User: The target is a peptidase from Caudoviricetes, possibly a single domain: MRKLEIESLEELEAIFREKTVDMTDNIREGIEEAMKNKKKTAILFEIFMDGMDTSFEISLASKEWITALENCLKHYGEWEMSDEAIDTYLLIKELKSKKL

The starting antibody Fv is: VH: QVQLPESGPRLVKPSETLSLTCSVSGESINNDDYTWTWIRQHPGKGLEWIGNIFYIGFVSYSPSLKTRLTISIDTSKNQFYLRLNSATAADTAVYYCARLSQPYSRSPGYDPGMDVWGQGTTVTVSS VL: DIVMTQSPLSLPVTPGEPASISCRSSQSLLNKRGYNLLDWYLQKPGQSPQLLIYLASNRASGVPDRFSGSGSGTYFTLKISRVEAEDVGVYYCMQSGKFLHTFGQGTKVEIK

Predicted starting complex, target first:
């Protein structure tokens, strides 16, 4: 789970729009961890905003995992990161075999 | 049952774009078990892999052709496409499409390689 | 790029005799699941290629048992235990690793 410190919601939106390798890794790894621990929710980020005493989490419910992993797979393919793409594809196949 | 006919112009002028279509029948191209492949064979020569496309739009290209090559997919038409820009006489070949089991999960029970091939279409690049 | 090298490039045979074709790769084709990502194809005269052997040693559907594949890592062999006239054509190995694919140069098998 990656911790993000931000000054505004506009900054948070910009971080997610950029589609970096680190963000893609965090999404894949968060879903993989949730799968290993048999959770129904993958917690991806904890967000700390300047001027707030509390944090909030960004998470994905299990019904969203296949779509999220397919987006990760597309990005890893575009970046020619074949090992990460293979790992992502195998997670997708595992999820589909259990949800038929 | 699965068939992969290739189609497109048989004669292409130098510097123009070589464009081919592979029409998939007998199964959905929107299938995460397969990648969809273009291969060519120059007159009297061996097979040359051109590139692959996965159903979500992820592509792999031969390094020698990458700068001129676009492969795309239209799942609603059950087709995938080859575009090769700036054609020269060196692009004269028989072009095949084929179905390849997804290499990421290959195992003996599931992934038999390129088990279905098109008939091939000859493209000549000439003035 | 993985380079695939076949030997021999031309193989004249007499029907009834064995034949052997080798394929070397510049890198190991063994994946992390223990399978060799190496396939063999035959292109008979005037036809599209057809799959013979996948994952180094598995015969495709409808392929006679006189065809066998073996090898691991960087060196692979296709054997025909008793060549028949219908076996003439060009044999190709192909690697399928890491989203890129490479054919060998081909081995032309012809009678006599």
């Amino acid at each position: 789970m990656r911790k993000l410190e931000i000054e505004s919601l506009e900054e948070l939106e910009a971080i997610f729009r950029e589609k970096t390798v680190d963000m893609t890794d965090n999404i894949r790894e968060g879903i993989e961890e949730a799968m290993k621990n048999k959770k129904k929710t993958a917690i991806l980020f904890e967000i700390f905003m300047d001027g707030m005493d509390t944090s909030f989490e960004i998470s994905l419910a299990s019904k969203e995992w296949i779509t999220a992993l397919e987006n990760c797979l597309k990005h890893y393919g575009e970046w020619e990161m074949s090992d990460e793409a293979i790992d992502t594809y195998l997670l997708i196949k595992e999820l589909k075999s259990k949800k038929l | 049952q699965v068939q992969l006919p290739e189609s497109g112009p048989r004669l292409v002028k130098p510097s123009e774009t070589l464009s081919l279509t592979c029409s998939v029948s007998g199964e959905s191209i929107n299938n995460d078990d397969y990648t969809w492949t273009w291969i060519r064979q120059h007159p009297g020569k061996g097979l040359e892999w051109i590139g692959n496309i996965f159903y979500i739009g992820f592509v792999s290209y031969s390094p020698s052709l990458k700068t001129r090559l676009t492969i795309s997919i239209d799942t609603s038409k059950n087709q995938f496409y080859l575009r090769l820009n700036s054609a020269t006489a060196a692009d004269t070949a028989v072009y095949y499409c084929a179905r390849l089991s997804q290499p990421y999960s290959r195992s003996p029970g599931y992934d038999p390689g390129m088990d279905v091939w098109g008939q091939g279409t000859t493209v000549t690049v000439s003035s | 790029d993985i380079v695939m090298t076949q030997s021999p490039l031309s193989l004249p045979v007499t029907p009834g005799e064995p034949a052997s074709i080798s394929c070397r790769s510049s890198q190991s084709l063994l994946n992390k699941r223990g399978y060799n990502l190496l396939d063999w194809y035959l292109q008979k005269p005037g036809q599209s290629p057809q799959l013979l052997i996948y994952l180094a040693s598995n015969r495709a559907s409808g392929v006679p048992d006189r065809f066998s594949g073996s090898g691991s890592g960087t060196y692979f062999t296709l054997k025909i235990s008793r060549v028949e006239a219908e076996d003439v054509g060009v044999y190709y190995c192909m690697q399928s690793g890491k989203f890129l694919h490479t054919f060998g140069q081909g081995t032309k098998v012809e009678i006599k």

Where is the site?

Advisor: It is a mostly helical stretch from target Glu70 to Lys96, mixing charged and hydrophobic side chains. The starting antibody has no reliable pose on the target. All structures and effects here are computed predictions, judged at the interface, rather than measurements. Numbering runs sequentially along each chain, and the parent sequence means the best design so far.

User: Would you expect light Arg33→Lys to destabilise the complex?

Advisor: Yes, it is likely destabilised. This CDR-L1 mutation keeps the positive charge, but neither version docks convincingly, so contacts cannot explain the loss.

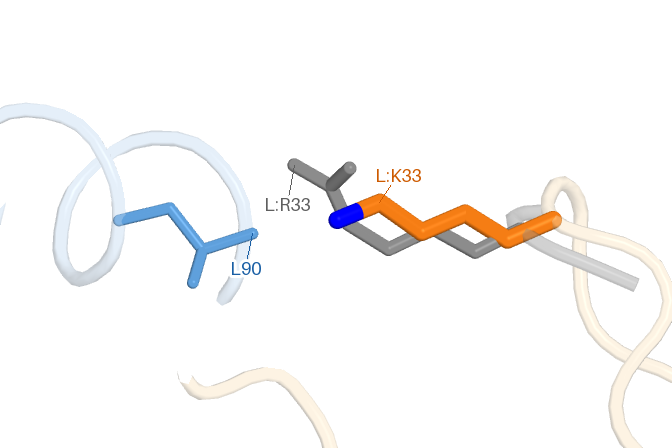
Light Arg33→Lys near target Leu90, with the old binder laid onto the new pose; the old side chain is gray, the new orange and the target blue. Only one of the repeated predictions is pictured each time, with dashes for its possible hydrogen bonds; some don't hold up in repeat predictions, and the text doesn't count them.

User: Does heavy Asp32→Tyr + light Arg33→Leu enhance affinity over the parent sequence?

Advisor: No, predicted affinity is diminished. CDR-H1 and CDR-L1 each trade a charge for a more hydrophobic group, and the pose stays uncertain.

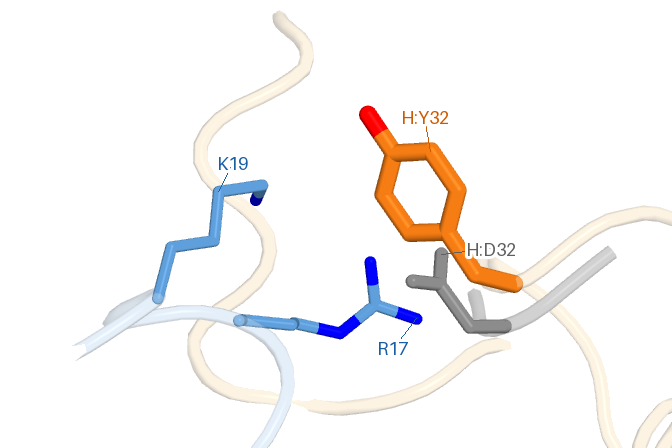
Heavy Asp32→Tyr near target Arg17 and Lys19, with the old binder laid onto the new pose.

User: Should heavy Ile56→Leu + heavy Tyr104→Leu go into affinity maturation?

Advisor: No, the pair is predicted to undermine binding. It shifts a branch in CDR-H2 and removes a ring from CDR-H3, with no trustworthy contacts to interpret.

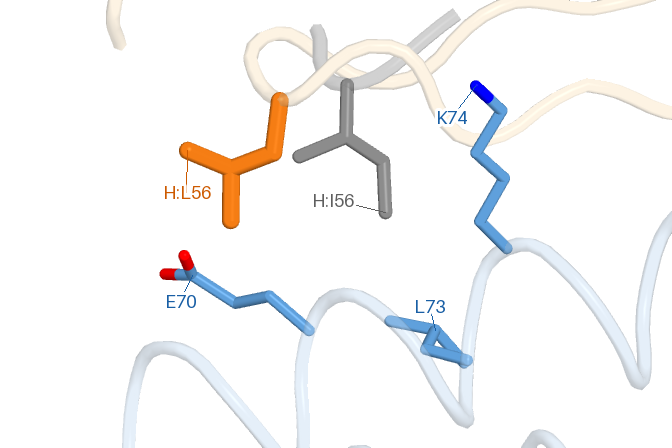
Heavy Ile56→Leu beside target Glu70, Leu73 and Lys74.

User: Is the antibody a worse binder after heavy Asp32→Asn + heavy Phe54→Ile + heavy Tyr104→Phe + light Arg33→Glu?

Advisor: Yes, it is expected to bind worse. Four loops change without settling the pose, so the cause is unclear. The start remains the parent sequence.

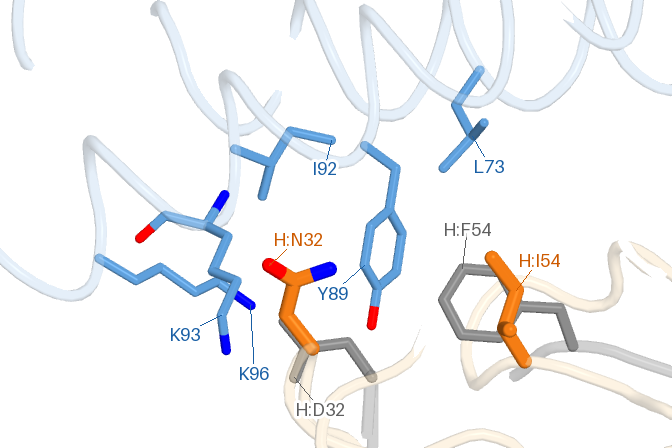
Heavy Asp32→Asn + heavy Phe54→Ile with target Leu73, Tyr89, Ile92, Lys93 and Lys96.

User: Is the heavy Ile56→Tyr + light Lys32→His mutant a poorer binder?

Advisor: No, it is predicted to be far better and becomes the parent sequence. A defined pose emerges, with heavy Tyr56 resting against target Leu73 and Lys74. Light His32 hydrogen-bonds to target Asp83 and Asp87 and touches Ile86. The tyrosine ring plausibly supplies a broad packing surface while histidine spans two acids a helical turn apart, though neither mutation can be credited alone.

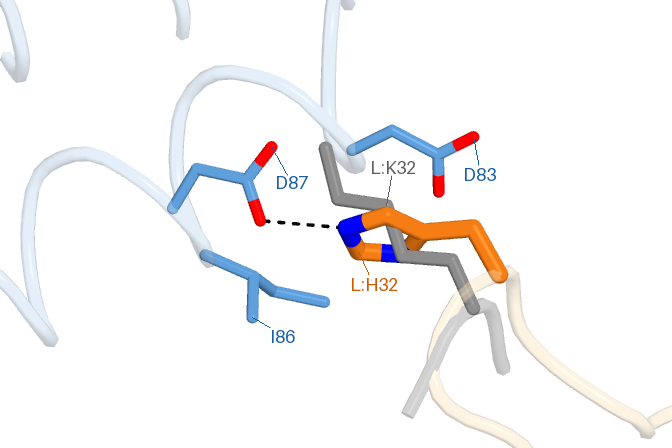
Light Lys32→His near target Asp83, Ile86 and Asp87, with the old binder laid onto the new pose.

User: Is heavy Ser60→Lys harmful or helpful to the complex?

Advisor: Neither; it is modelled as roughly neutral and is not kept. The CDR-H2 serine makes no lasting contact, whereas lysine forms a salt bridge with target Glu80. The cost of taking both charges out of water may cancel the gain.

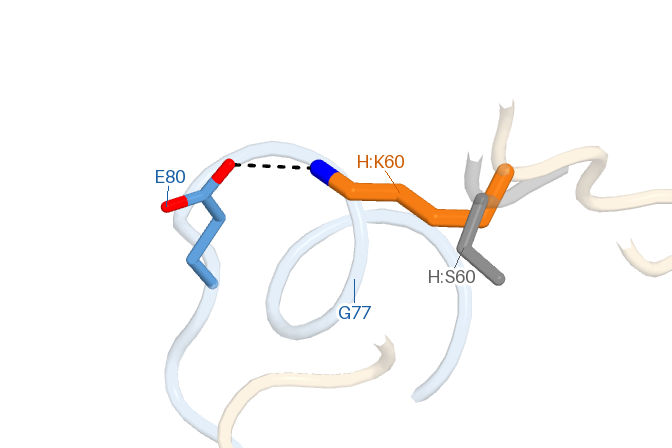
Heavy Ser60→Lys beside target Gly77 and Glu80.

User: Would you expect heavy Pro103→Val + light Asn31→Phe to destabilise the complex?

Advisor: Yes, likely severely. Heavy Pro103 only grazes target Tyr89, as light Asn31 does target Ile86, yet the mutant loses its defined pose. Such faint contacts explain little; altered loop shape or crowding may be responsible.

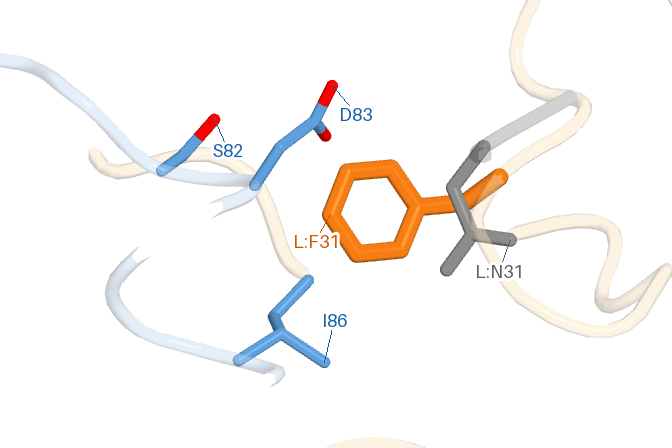
Light Asn31→Phe near target Ser82, Asp83 and Ile86, with the mutant laid onto the earlier pose.

User: Does heavy Tyr56→Ile + light His32→Ser enhance affinity?

Advisor: No, computed affinity is greatly diminished, and docking becomes uncertain. The pair removes both the ring against target Leu73 and Lys74 and the imidazole linking target Asp83 and Asp87. Either loss could matter.

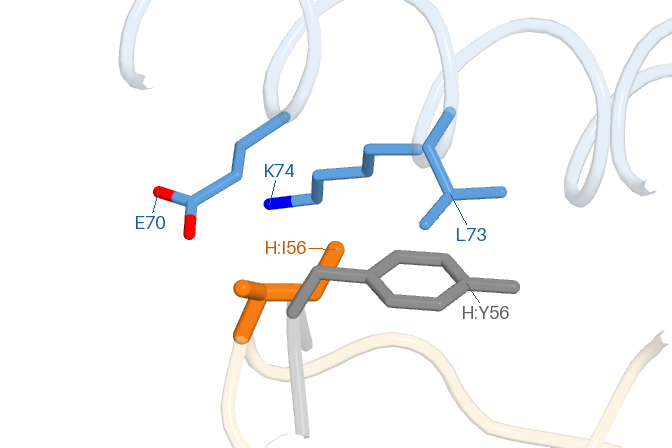
Heavy Tyr56→Ile beside target Glu70, Leu73 and Lys74.

User: Should heavy Phe58→Asp + heavy Ser105→Trp + light His32→Val + light Phe99→Tyr go into affinity maturation?

Advisor: No, predicted binding falls sharply, with no dependable pose. In the parent sequence, heavy Phe58 lies against target Gly77 and Glu78, where aspartate could be repelled. Light Phe99 covers target Gly77, Glu80, Met81, Ser82 and Ala85, while heavy Ser105 has no steady partner. Valine also cannot make the side-chain hydrogen bonds of light His32. These effects cannot be separated.

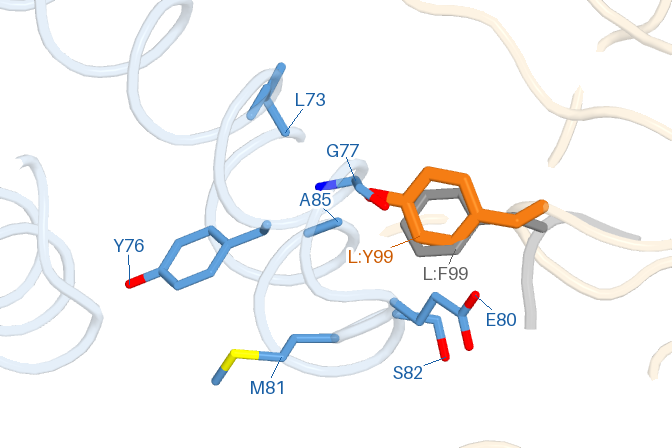
Light Phe99→Tyr near target Gly77, Glu80, Met81, Ser82 and Ala85, with the mutant laid onto the earlier pose.

User: Is the antibody a worse binder after heavy Tyr56→Asp + light Arg33→Ser?

Advisor: Yes, it is expected to bind far worse and cannot be placed reliably. Light Arg33 normally pairs with target Asp87 and leans on Leu90. Removing that charge together with the heavy Tyr56 ring probably weakens both chains' hold.

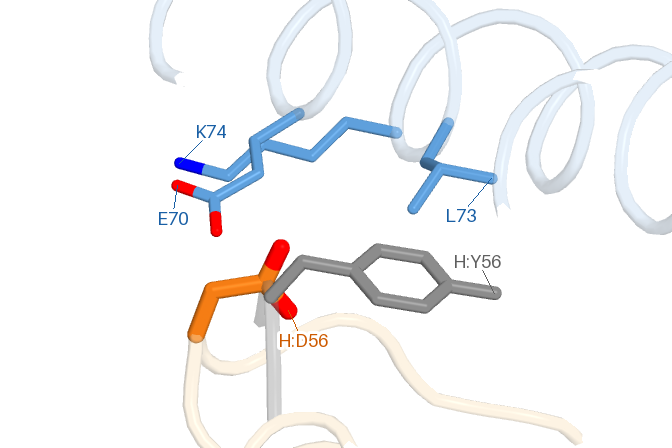
Heavy Tyr56→Asp near target Glu70, Leu73 and Lys74, with the mutant laid onto the earlier pose.

User: Is the light His32→Arg mutant a poorer binder?

Advisor: Yes, far poorer in the prediction, with an unsettled pose. Arginine might seem a natural partner for target Asp83 and Asp87, but this single mutation suggests that histidine's compact shape and hydrogen-bond geometry matter more than positive charge.

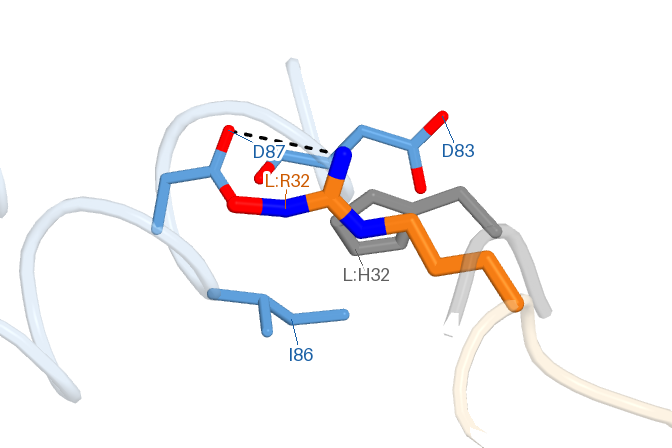
Light His32→Arg beside target Asp83, Ile86 and Asp87.

User: Is heavy Tyr55→Phe harmful or helpful?

Advisor: It is predicted to be very harmful. This CDR-H2 tyrosine sits against target Glu70 and Tyr89, and removing just its hydroxyl leaves the pose in doubt. It shows no hydrogen bond to the target, so the contacts do not explain so large a loss.

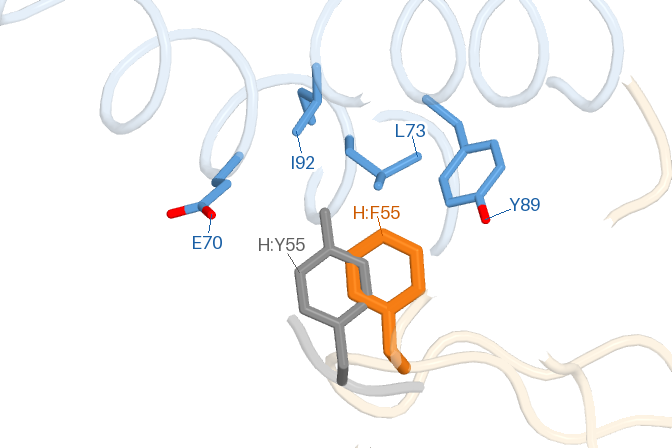
Heavy Tyr55→Phe among target Glu70, Leu73, Tyr89 and Ile92.

User: Would you expect light Gly97→Arg to destabilise the complex?

Advisor: No, the complex is likely stabilised, and this mutant becomes the parent sequence. The CDR-L3 glycine has no stable contact. Arginine forms a salt bridge with target Asp83 and hydrogen bonds with target Ser82, including a backbone bond. Its reach and charge appear to suit this acidic patch.

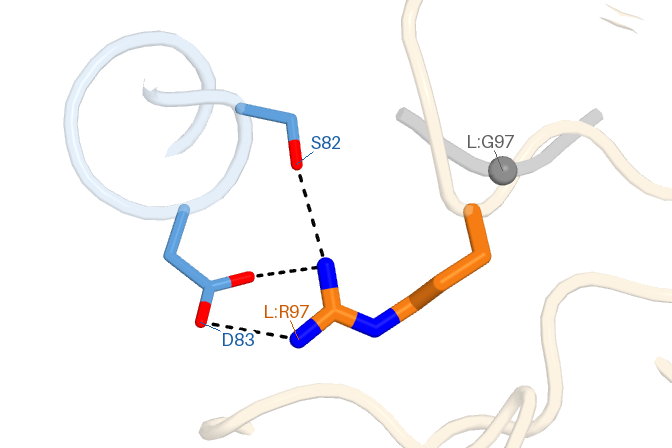
Light Gly97→Arg beside target Ser82 and Asp83.

User: Does light His32→Ser + light Arg97→Leu enhance affinity?

Advisor: No, modelled affinity drops steeply. Light Ser32 merely brushes target Asp83, losing the hydrogen bonds to both aspartates. Light Leu97 keeps the backbone bond to target Ser82 but loses the other hydrogen bond and the salt bridge. Leaving those acids with fewer partners probably accounts for the drop.

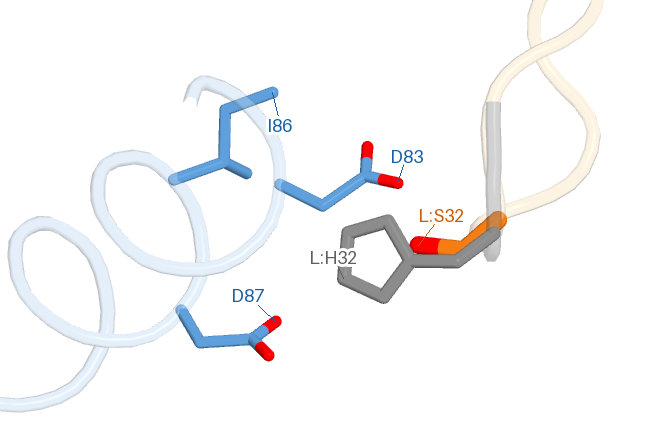
Light His32→Ser beside target Asp83, Ile86 and Asp87.

User: Should heavy Tyr104→Met + heavy Ser105→Ile + light Arg97→Tyr + light Phe99→Lys go into affinity maturation?

Advisor: No, they are predicted to undermine binding badly, leaving no clear pose. The mutant gives up the heavy Tyr104 ring against target Ile86 and Leu90, the light Arg97 salt bridge, and the light Phe99 ring over target Gly77 and Ala85. Heavy Ser105 has no steady contact to lose. No single mutation can be blamed.

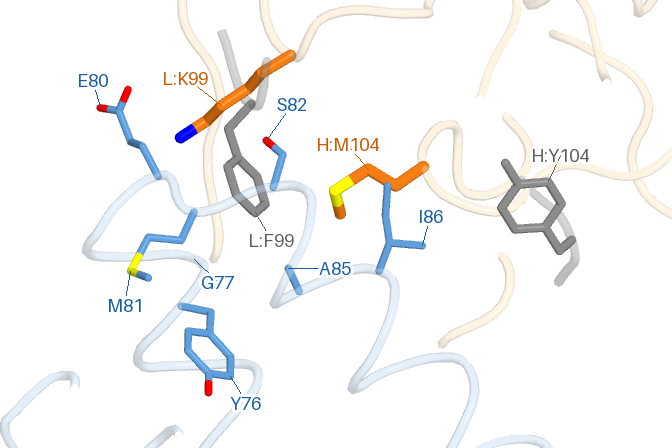
Light Phe99→Lys + heavy Tyr104→Met with target Gly77, Glu80, Ser82, Ala85 and Ile86.

User: Is the antibody a worse binder after heavy Phe58→Tyr + heavy Ser60→Lys + heavy Asp111→Glu + light Leu100→Val?

Advisor: No, it is predicted to bind better, and all four enter the parent sequence. Heavy Tyr58 keeps the packing against target Gly77 and Glu78, reaches Lys74, and adds hydrogen bonds to the Gly77 and Glu78 backbones and the Glu78 side chain. Heavy Lys60 pairs with target Glu80 and bonds to the Gly77 backbone.

Light Val100 makes a backbone hydrogen bond with target Glu80, where leucine had no lasting contact, while heavy position 111 stays unengaged. Elsewhere, heavy Tyr56 reaches target Glu70, and light Phe99 gains a backbone bond to target Glu80. Heavy Ser60→Lys is neutral alone in an earlier parent sequence, so the gain may reflect the wider network.

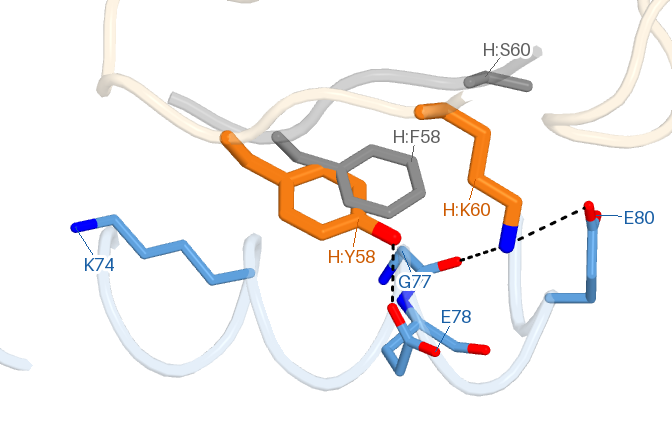
Heavy Phe58→Tyr + heavy Ser60→Lys beside target Lys74, Gly77, Glu78 and Glu80.

User: Is the light Lys98→Gln mutant a poorer binder?

Advisor: No, it is computed to be about equivalent and is not kept. Lysine rests against target Glu80 without a salt bridge, and glutamine only skims it, suggesting that this charge contributes little.

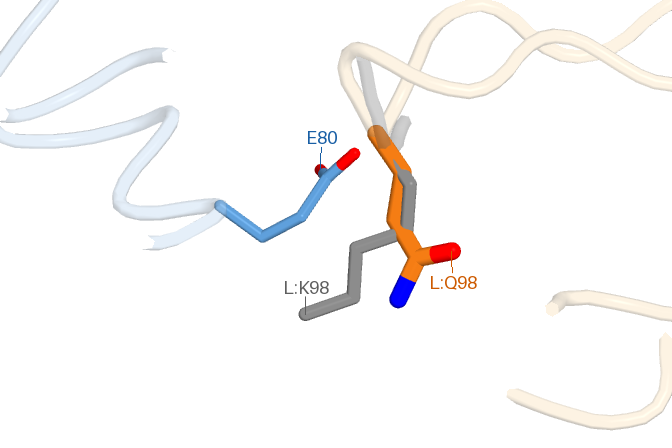
Light Lys98→Gln beside target Glu80.

User: Which design comes out best overall?

Advisor: The one with heavy Ile56→Tyr + heavy Phe58→Tyr + heavy Ser60→Lys + heavy Asp111→Glu + light Lys32→His + light Gly97→Arg + light Leu100→Val. It has a confidently modelled interface and is predicted to bind far better than the start.

Its sequence is: VH: QVQLPESGPRLVKPSETLSLTCSVSGESINNDDYTWTWIRQHPGKGLEWIGNIFYYGYVKYSPSLKTRLTISIDTSKNQFYLRLNSATAADTAVYYCARLSQPYSRSPGYEPGMDVWGQGTTVTVSS VL: DIVMTQSPLSLPVTPGEPASISCRSSQSLLNHRGYNLLDWYLQKPGQSPQLLIYLASNRASGVPDRFSGSGSGTYFTLKISRVEAEDVGVYYCMQSRKFVHTFGQGTKVEIK

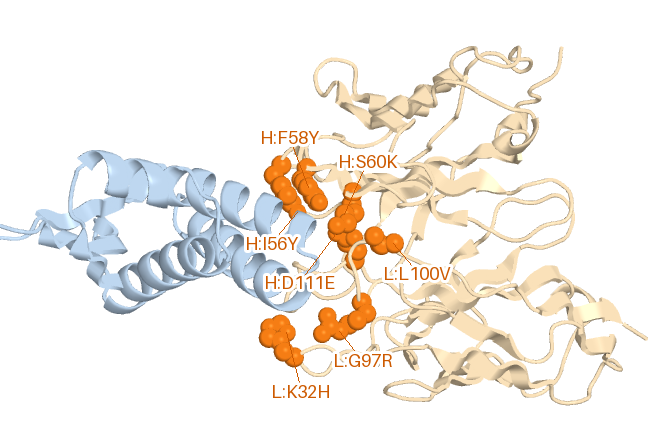
The whole final complex, with the target pale blue, the binder pale orange and side chains that differ from the start as orange spheres.

User: What does this target want from a binder?

Advisor: The predictions favor well-fitted partners for its acids: light His32, Arg33 and Arg97 around target Asp83 and Asp87, and heavy Lys60 and framework Lys66 opposite target Glu80 and Glu78. At the basic end, heavy Asp32 and Asp33 pair with target Lys93, and the former also with Lys96.

They also favor aromatic rings along the helices: heavy Tyr55 on target Tyr89, heavy Tyr56 on target Leu73 and Lys74, heavy Tyr58 hydrogen-bonding around target Gly77 and Glu78, and light Phe99 over target Gly77 and Ala85.

They disfavor arginine at light 32 and phenylalanine at heavy 55, however reasonable those swaps look. With less certainty, because the mutations come in groups, they also argue against replacing contact rings with charged side chains or stripping the target's aspartates of their partners.